# Designing an antibody Fv against a Burkholderiales universal stress protein

This site on a universal stress protein from Burkholderiales poses a mixed chemical problem. Charged side chains lie beside greasy valines and exposed strand backbone, so a binder must offer charge, nonpolar surface and hydrogen bonds in close succession.

Target: MYKKILVATDGTKLSRMAVEAASQLAVNFDAVLTIVRVVPPYQKTFFDGSSTLSIKEMTAIEKEWEDQARASLDQLRKTTVAQHISVNAVVTKSSNISEALLKVAKKSKADLIVMASHGRGGVKRVLLGSETLQVLTHSEIPVLVIR

Starting design: VH: DVQLQESGPSLVKPSQTLSLTCSVTGDSIEYEIWSWIRKFPGNRLEYMGYVDYDGDTLYNPSLKSRISITRDTSKNQYYLDLNSVTTEDTATYYCANLQAAYWGQGTLVTVSA VL: DIVLTQSPATLSVTPGNSVSLSCRASQSISSFLHWYQQKSHESPRLLIKYASRLRSGIPSRFSGSGSGTDFTLSINSVETEDFGMYFCQQSLSDLKTFGGGTKLEIK

Here is the predicted structure of the unmutated complex.
Amino acid sequence: MYKKILVATDGTKLSRMAVEAASQLAVNFDAVLTIVRVVPPYQKTFFDGSSTLSIKEMTAIEKEWEDQARASLDQLRKTTVAQHISVNAVVTKSSNISEALLKVAKKSKADLIVMASHGRGGVKRVLLGSETLQVLTHSEIPVLVIR
Amino acid sequence: DVQLQESGPSLVKPSQTLSLTCSVTGDSIEYEIWSWIRKFPGNRLEYMGYVDYDGDTLYNPSLKSRISITRDTSKNQYYLDLNSVTTEDTATYYCANLQAAYWGQGTLVTVSA
Amino acid sequence: DIVLTQSPATLSVTPGNSVSLSCRASQSISSFLHWYQQKSHESPRLLIKYASRLRSGIPSRFSGSGSGTDFTLSINSVETEDFGMYFCQQSLSDLKTFGGGTKLEIK
């Protein structure tokens, strides 16, 4: 049934649990797993025209964030591949996490999205984080939420 | 349904560049790993290389001075260029996604004067 | 390069009999070994992944075993549709390599 599983990670413990759950499903369904990390762009709007950071410096910060995300994701990919799972490990840059996840899911023809109930900065009394709610609201495919 | 289709010349002269296109439908090439493999007369398979979701490439060392694999995500195509071909490069060329087990139908390229 | 040596080069069998095909790696590849079938004028078809995991939709008469350097593809009760070429492929290295193939033909 599920042949292309997408799982989101933000480096939190709960998102690592989501990756493990997606990995077990990928083995059971003989599926390809895509692990997606969304990295925000450096937003120039944090600085007015009198900012102390040049365009060169801001570009270097974005590259460092992307490189760090890729290095972290590559470690997760290697651990997952060792479980005999076919893995694509994607870093994408976006200020809108839920929209980015849905776009990757659509373009990659994913038939299942797996994600944590909360991400970074989750509010304790909220049942689902804002990004997870947005994915559930707009997804055209099944979503498995790990709590 | 995902389909891969190779296209390009069926006959190439020695010393020329062999250029092939893989057109992919039913899936975006942006987030996966895409390979070229060839089968020589006598049924020997050779892995040529890939381009991945970061745009990075890996090439078979026996080909690395002659091979280039590129992609165009806006056209959903990826490409093989093999420079300075000889008759030893006569083979059926396949595009493939080995992780998803997608293969093109293959295209026979003959290198002959 | 990791070299995969397949034997025998050709295997003749009467339908209904069982066969085993061998693949030997030049160095340990753990279980990162996959088996393909290729019939005339067709693309390769993945049968077995990671030495022993049968791909969804492949008949259960196909099975794989082995680890390290020695691997076997077994076909119980060969059917007429099973004739063709069989290749092993390793994925331990990013530079994939294939075995030389075994031709399975009707006796």
């Amino acid at each position: 049934m599920y042949k292309k599983i997408l799982v989101a990670t933000d480096g939190t413990k709960l998102s690592r649990m989501a990756v493990e759950a997606a990995s077990q499903l990928a083995v059971n369904f003989d599926a390809v797993l895509t692990i997606v990390r969304v990295v925000p762009p450096y937003q120039k709007t944090f600085f007015d025209g009198s900012s102390t950071l040049s365009i060169k410096e801001m570009t270097a910060i974005e590259k460092e964030w992307e490189d760090q995300a890729r290095a972290s994701l590559d470690q997760l990919r290697k651990t997952t591949v060792a479980q005999h799972i076919s893995v694509n490990a994607v870093v994408t840059k976006s200020s809108n996490i839920s929209e980015a996840l849905l776009k990757v899911a659509k373009k990659s023809k994913a038939d299942l999205i797996v994600m944590a109930s909360h991400g970074r900065g989750g509010v304790k009394r909220v049942l689902l984080g804002s990004e997870t709610l947005q994915v559930l609201t707009h997804s055209e495919i099944p979503v498995l939420v790990i709590r | 349904d995902v389909q891969l289709q190779e296209s390009g010349p069926s006959l190439v002269k020695p010393s020329q560049t062999l250029s092939l296109t893989c057109s992919v439908t039913g899936d975006s090439i942006e987030y996966e790993i895409w390979s070229w493999i060839r089968k020589f007369p006598g049924n020997r398979l050779e892995y040529m290389g890939y381009v991945d979701y970061d745009g990075d490439t890996l090439y078979n060392p026996s080909l690395k001075s002659r091979i280039s694999i590129t992609r165009d995500t806006s056209k959903n195509q990826y490409y093989l260029d093999l420079n300075s071909v000889t008759t030893e490069d006569t083979a059926t060329y396949y595009c493939a996604n080995l992780q998803a087990a997608y293969w093109g139908q293959g295209t026979l390229v003959t290198v002959s004067a | 390069d990791i070299v995969l040596t397949q034997s025998p080069a050709t295997l003749s069998v009467t339908p209904g009999n069982s066969v085993s095909l061998s693949c030997r790696a030049s160095q340990s590849i753990s279980s990162f070994l996959h088996w393909y079938q290729q019939k005339s004028h067709e693309s390769p078809r993945l049968l077995i992944k990671y030495a022993s995991r049968l791909r969804s939709g492949i008949p259960s008469r196909f099975s794989g075993s082995g680890s390290g350097t020695d691997f076997t593809l077994s076909i119980n009760s060969v059917e007429t549709e099973d004739f063709g070429m069989y290749f092993c492929q390793q994925s331990l290295s990013d530079l994939k390599t294939f075995g030389g193939g075994t031709k399975l033909e009707i006796k």

All structures here, and all verdicts on whether a change strengthens, weakens or preserves binding, come from computation rather than measurement. Numbering runs sequentially along each chain, not by an antibody scheme. Binder residues are marked heavy or light; all others belong to the target.

## Heavy S28D + light S31G

Problem: Heavy S28, in CDR-H1, rests against target K107 and hydrogen-bonds to it backbone to backbone. Light S31, in CDR-L1, grazes H84. Does the S28D + S31G mutant hold the target more tightly?

Solution: Seemingly yes. Predicted binding improves, and this becomes the best design so far. Heavy D28 trades the backbone bond for a salt bridge with K107, while light G31 still grazes H84. Light S30 gains a hydrogen bond to H84, and light R53 reaches V27 and the Q83 backbone. Charge pairing and a more flexible loop may both contribute.

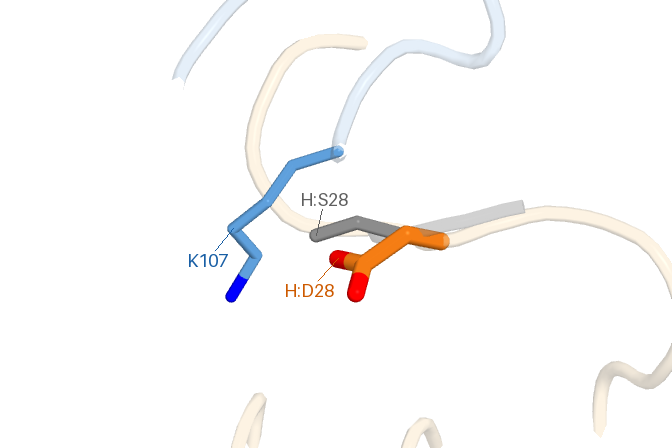
Heavy S28D beside K107, with the old side chain gray, the new one orange and target residues blue. These views use one predicted model apiece and draw its polar contacts as dashes; the text goes by what most predictions agree on, which may be fewer bonds.

## Heavy D54S + heavy A100Y

Problem: Heavy D54, in CDR-H2, forms a salt bridge with target R70. Heavy A100, in CDR-H3, just brushes V32. What is the expected binding outcome of D54S + A100Y?

Solution: Probably much diminished binding, with no reliable pose predicted. Serine gives up the charge and offers little surface in return, a possible cause, though neither change is tested alone.

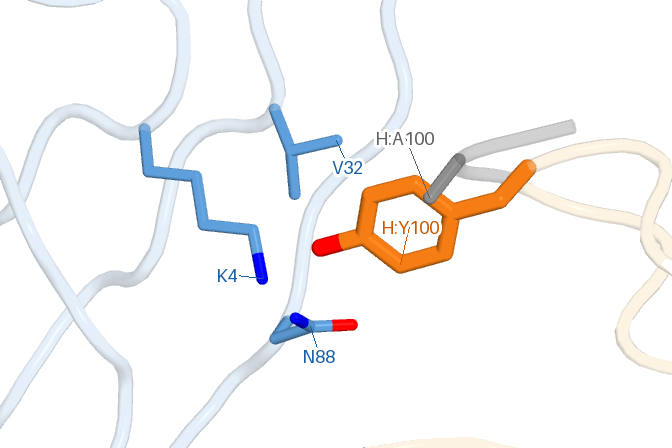
Heavy A100Y near target K4, V32 and N88.

## Heavy Y31I + light S30M

Problem: Heavy Y31 lies against target V90, V104 and K107. The backbone of light S30 hydrogen-bonds to H84. Would Y31I + S30M hurt how this binder sticks?

Solution: Yes, it is predicted to hurt badly, and no dependable complex emerges. Branched isoleucine may fail to cover a patch that a flat ring spans.

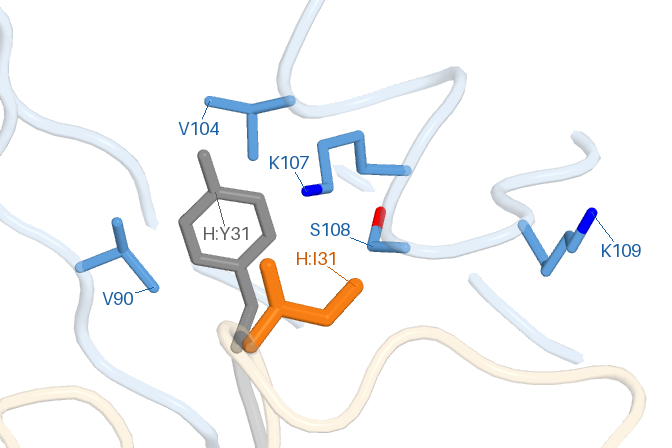
Heavy Y31I, overlaid on the earlier pose, near target V90, V104 and K107.

## Heavy D54Q + light R53P

Problem: Heavy D54 pairs with target R70. Light R53, in CDR-L2, touches V27 and H84 and bonds to the backbone of Q83 and H84. Does D54Q + R53P tighten the grip?

Solution: Seemingly not; the predicted grip loosens sharply and the pose becomes uncertain. Proline cannot supply arginine's hydrogen bonds and may distort the loop, while glutamine removes a charge.

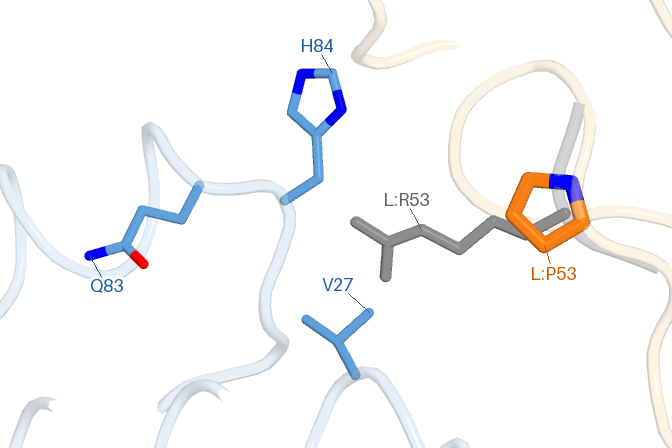
Light R53P, overlaid on the earlier pose, near target V27, Q83 and H84.

## Heavy D27Y + light F32L

Problem: Heavy D27 forms a salt bridge with target K4, and light F32 sits against V81 and H84. What is the expected outcome of D27Y + F32L?

Solution: Probably much weaker binding. Heavy Y27 contacts K4, S108 and K109, hydrogen-bonding to K4 and the S108 backbone. Light L32 keeps the same neighbours. Light Y50 gains contacts as light S56 loses some. The contacts offer no clear explanation, although the lost salt bridge or ring could matter.

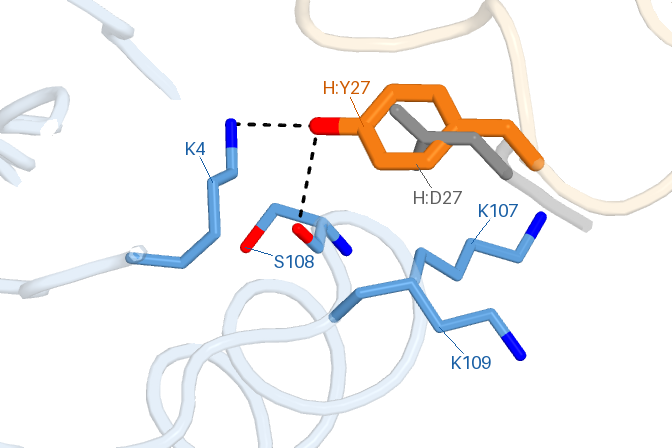
Heavy D27Y among target K4, S108 and K109.

## Heavy Y53K + light R53L

Problem: Heavy Y53 lies along target strand residues N88, A89 and V90, bonding to the A89 backbone. Light R53 bonds to the backbone of Q83 and H84. Would Y53K + R53L hurt?

Solution: Yes, severely by prediction, leaving no trustworthy pose. Lysine lacks a broad face for the strand, and leucine's side chain cannot donate hydrogen bonds. Either could be responsible.

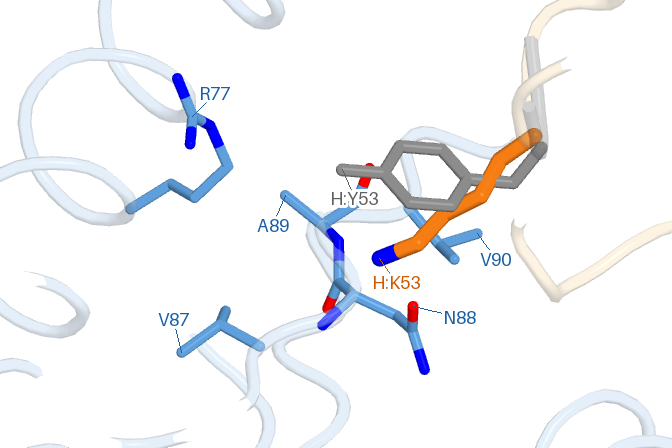
Heavy Y53K, overlaid on the earlier pose, beside target N88, A89 and V90.

## Light S30N + light Y50R

Problem: Both residues meet target H84, light S30 through a backbone hydrogen bond and light Y50 by leaning against it. Does the S30N + Y50R mutant hold on more tightly?

Solution: Seemingly not; modelled binding falls steeply, without a settled pose. Arginine may fit against the histidine less well than tyrosine does.

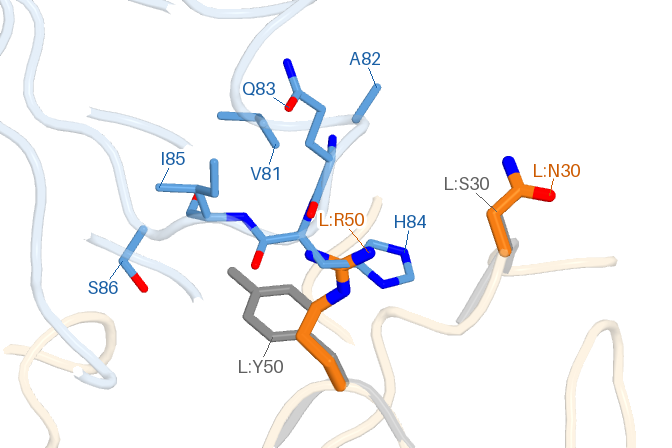
Light Y50R and S30N, overlaid on the earlier pose, around target H84 and I85.

## Heavy D28N + heavy E32R + light G31R

Problem: Heavy D28 and E32 form salt bridges with target K107 and K4, respectively. Light G31 hardly meets H84. What is expected from D28N + E32R + G31R?

Solution: Probably far poorer binding, and the binder cannot be placed reliably. Removing two acids and adding two bases plausibly disfavors a surface bearing lysines.

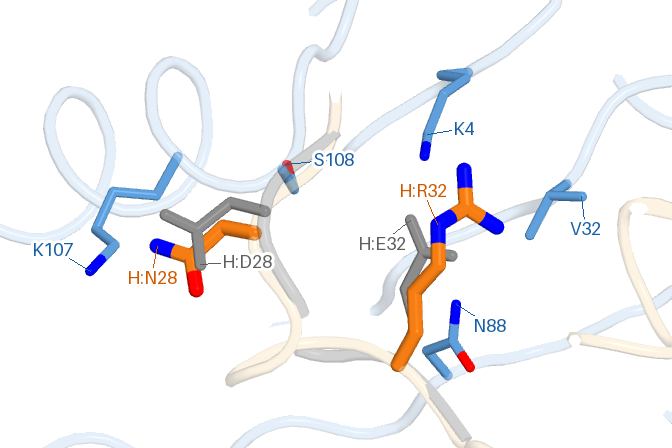
Heavy E32R and D28N, overlaid on the earlier pose, near target K4 and K107.

## Heavy D54Y + heavy A100Y + light F32H

Problem: Heavy D54 pairs with target R70, heavy A100 skims V32, and light F32 touches V81 and H84. Would D54Y + A100Y + F32H hurt?

Solution: No, it is predicted to help, and this becomes the best design so far. Heavy Y54 lies against R70 and hydrogen-bonds to the backbone of A89 and V91. Heavy Y100 covers K4 and V32, and light H32 retains its neighbours. Heavy Q99 gains N88 and light Y50 gains I85, while light S56 lets go of K3 and D30.

The R70 salt bridge is evidently dispensable here, perhaps because tyrosine supplies surface and backbone bonds instead. A100Y also appears in the much poorer D54S mutant, so it is no guarantee of improvement.

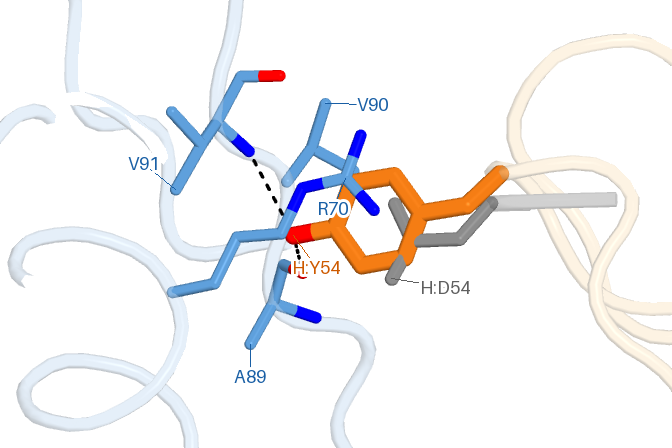
Heavy D54Y beside target R70, A89 and V91.

## Heavy D28S + heavy Y31F + heavy Y54S

Problem: Heavy D28 now simply touches target K107. Heavy Y31 spans V90, V104, K107 and S108, and heavy Y54 links R70 to the strand backbone. Does D28S + Y31F + Y54S grip more tightly?

Solution: Seemingly not; the computed grip is far looser. Heavy S28 and S54 scarcely reach K107 and R70, heavy F31 misses S108, and the bonds from position 54 to the strand vanish. These combined losses probably explain the drop.

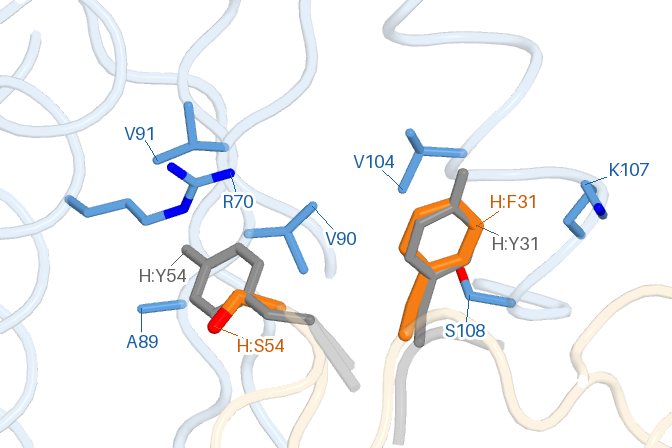
Heavy Y31F and Y54S near target R70, V90, V104 and S108.

## Heavy G26W + heavy Y31V + heavy Q99F

Problem: The backbone of heavy G26 bonds to target K109, and heavy Y31 covers the V90 and V104 patch. Heavy Q99 touches S86 and bonds to N88 and the V87 backbone. What is expected from G26W + Y31V + Q99F?

Solution: Probably greatly diminished binding, with no credible pose. Tryptophan may strain the loop, valine offers less cover, and phenylalanine lacks glutamine's hydrogen-bonding amide.

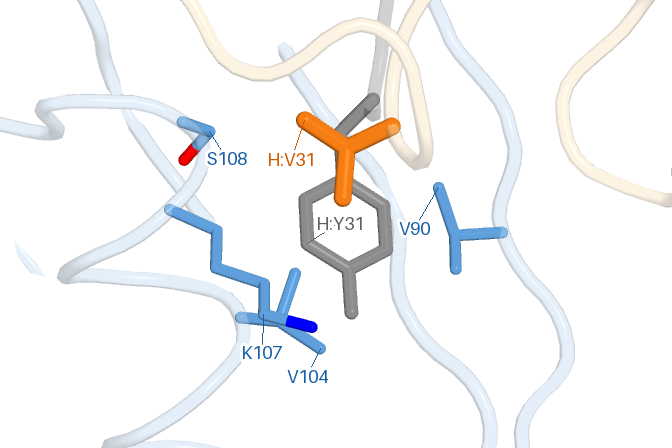
Heavy Y31V near target V90, V104, K107 and S108.

## Heavy E32R + heavy Y53S + heavy Y54S

Problem: Heavy E32 pairs with target K4, while heavy Y53 and Y54 line the strand from N88 to V91. Would E32R + Y53S + Y54S hurt?

Solution: Yes, a large loss is predicted. Heavy R32 reaches S108 but puts positive charge beside K4, and heavy D27 loses its salt bridge there. Heavy S53 keeps only the A89 bond, and heavy S54 bonds to R70 but leaves the strand. Repulsion and lost ring surface likely outweigh the new bonds.

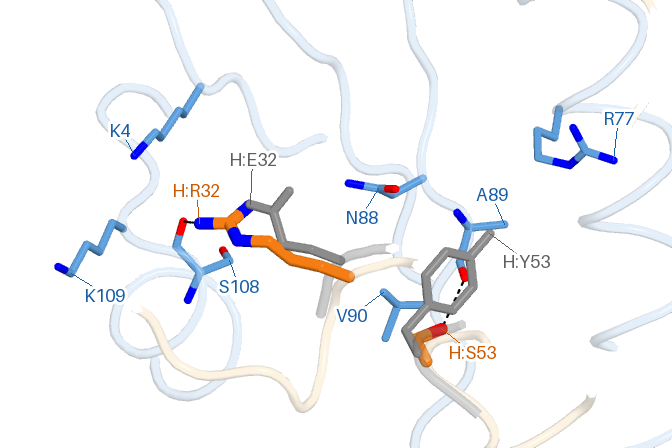
Heavy Y53S and E32R near target K4, A89 and S108.

## Heavy Y31W + heavy Y100P + light G31S

Problem: Heavy Y31 covers target V90 and V104, heavy Y100 covers K4 and V32, and light G31 grazes H84. Does the Y31W + Y100P + G31S mutant hold on more tightly?

Solution: Seemingly not; predicted binding is far weaker and the pose unresolved. Tryptophan may be too bulky, or proline may reshape CDR-H3.

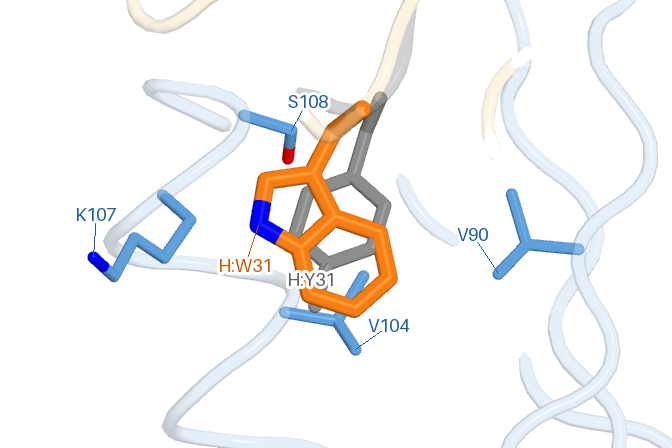
Heavy Y31W beside target V90, V104, K107 and S108.

## Heavy Y31G + heavy Y53P + heavy Y100F

Problem: Heavy Y31 and Y53 both meet target V90, and heavy Y100 rests on K4 and V32. What is expected from Y31G + Y53P + Y100F?

Solution: Probably much reduced binding, with no convincing complex. Stripping both rings from V90 is a likelier cause than the milder Y100F, though these effects are not separated.

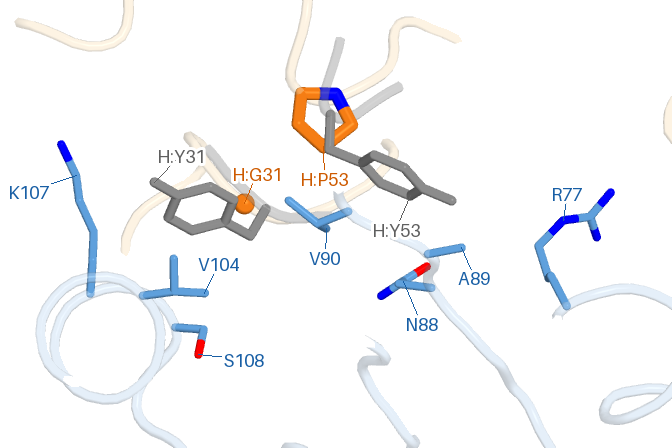
Heavy Y31G and Y53P, overlaid on the earlier pose, near target A89, V90 and V104.

## Heavy E30V + heavy E32W + light Y50H

Problem: Heavy E30 and E32 form salt bridges with target K107 and K4. Light Y50 touches H84 and I85 and bonds to the I85 backbone. Would E30V + E32W + Y50H hurt?

Solution: Yes, it is predicted to hurt greatly, and the pose is unreliable. Both lysines lose an acidic partner, and the shorter histidine may miss I85.

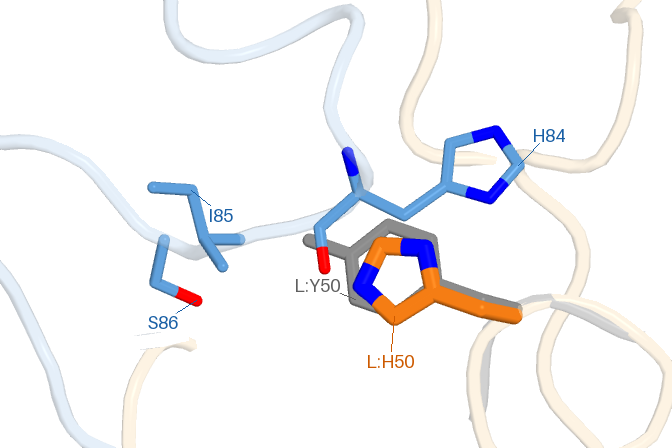
Light Y50H, overlaid on the earlier pose, beside target H84, I85 and S86.

## What this target wants from a binder

The best design overall carries heavy S28D + D54Y + A100Y and light S31G + F32H. It has a confidently modelled interface and is predicted to bind far better than the start.

Final design: VH: DVQLQESGPSLVKPSQTLSLTCSVTGDDIEYEIWSWIRKFPGNRLEYMGYVDYYGDTLYNPSLKSRISITRDTSKNQYYLDLNSVTTEDTATYYCANLQYAYWGQGTLVTVSA VL: DIVLTQSPATLSVTPGNSVSLSCRASQSISGHLHWYQQKSHESPRLLIKYASRLRSGIPSRFSGSGSGTDFTLSINSVETEDFGMYFCQQSLSDLKTFGGGTKLEIK

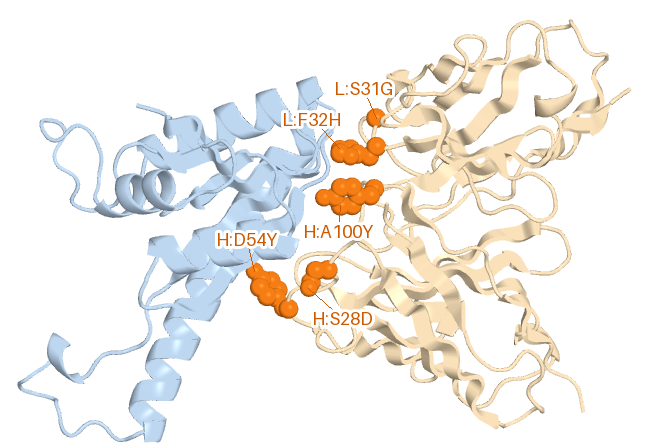
The final complex, with the target pale blue, the binder pale orange and side chains that differ from the start as orange spheres.

The predictions favor an acidic CDR-H1, with heavy D27 and E32 facing target K4, and heavy E30 and D28 beside K107. They also favor tyrosines at heavy 31, 53, 54 and 100, covering valines and the long lysine and arginine side chains. Heavy Y53, Y54 and Q99 supply hydrogen bonds to the exposed strand backbone.

Around target H84, the favored arrangement is rings at light 32 and 50, with light S30 and R53 providing hydrogen bonds. Light K49 and D94 add salt bridges to target D30 and R77.

The predictions argue against positive charge near K4, removing the CDR-H1 acids, replacing the interface tyrosines, and putting proline at contact positions. Every mutant combines changes, so these preferences are better supported as a pattern than at any single position.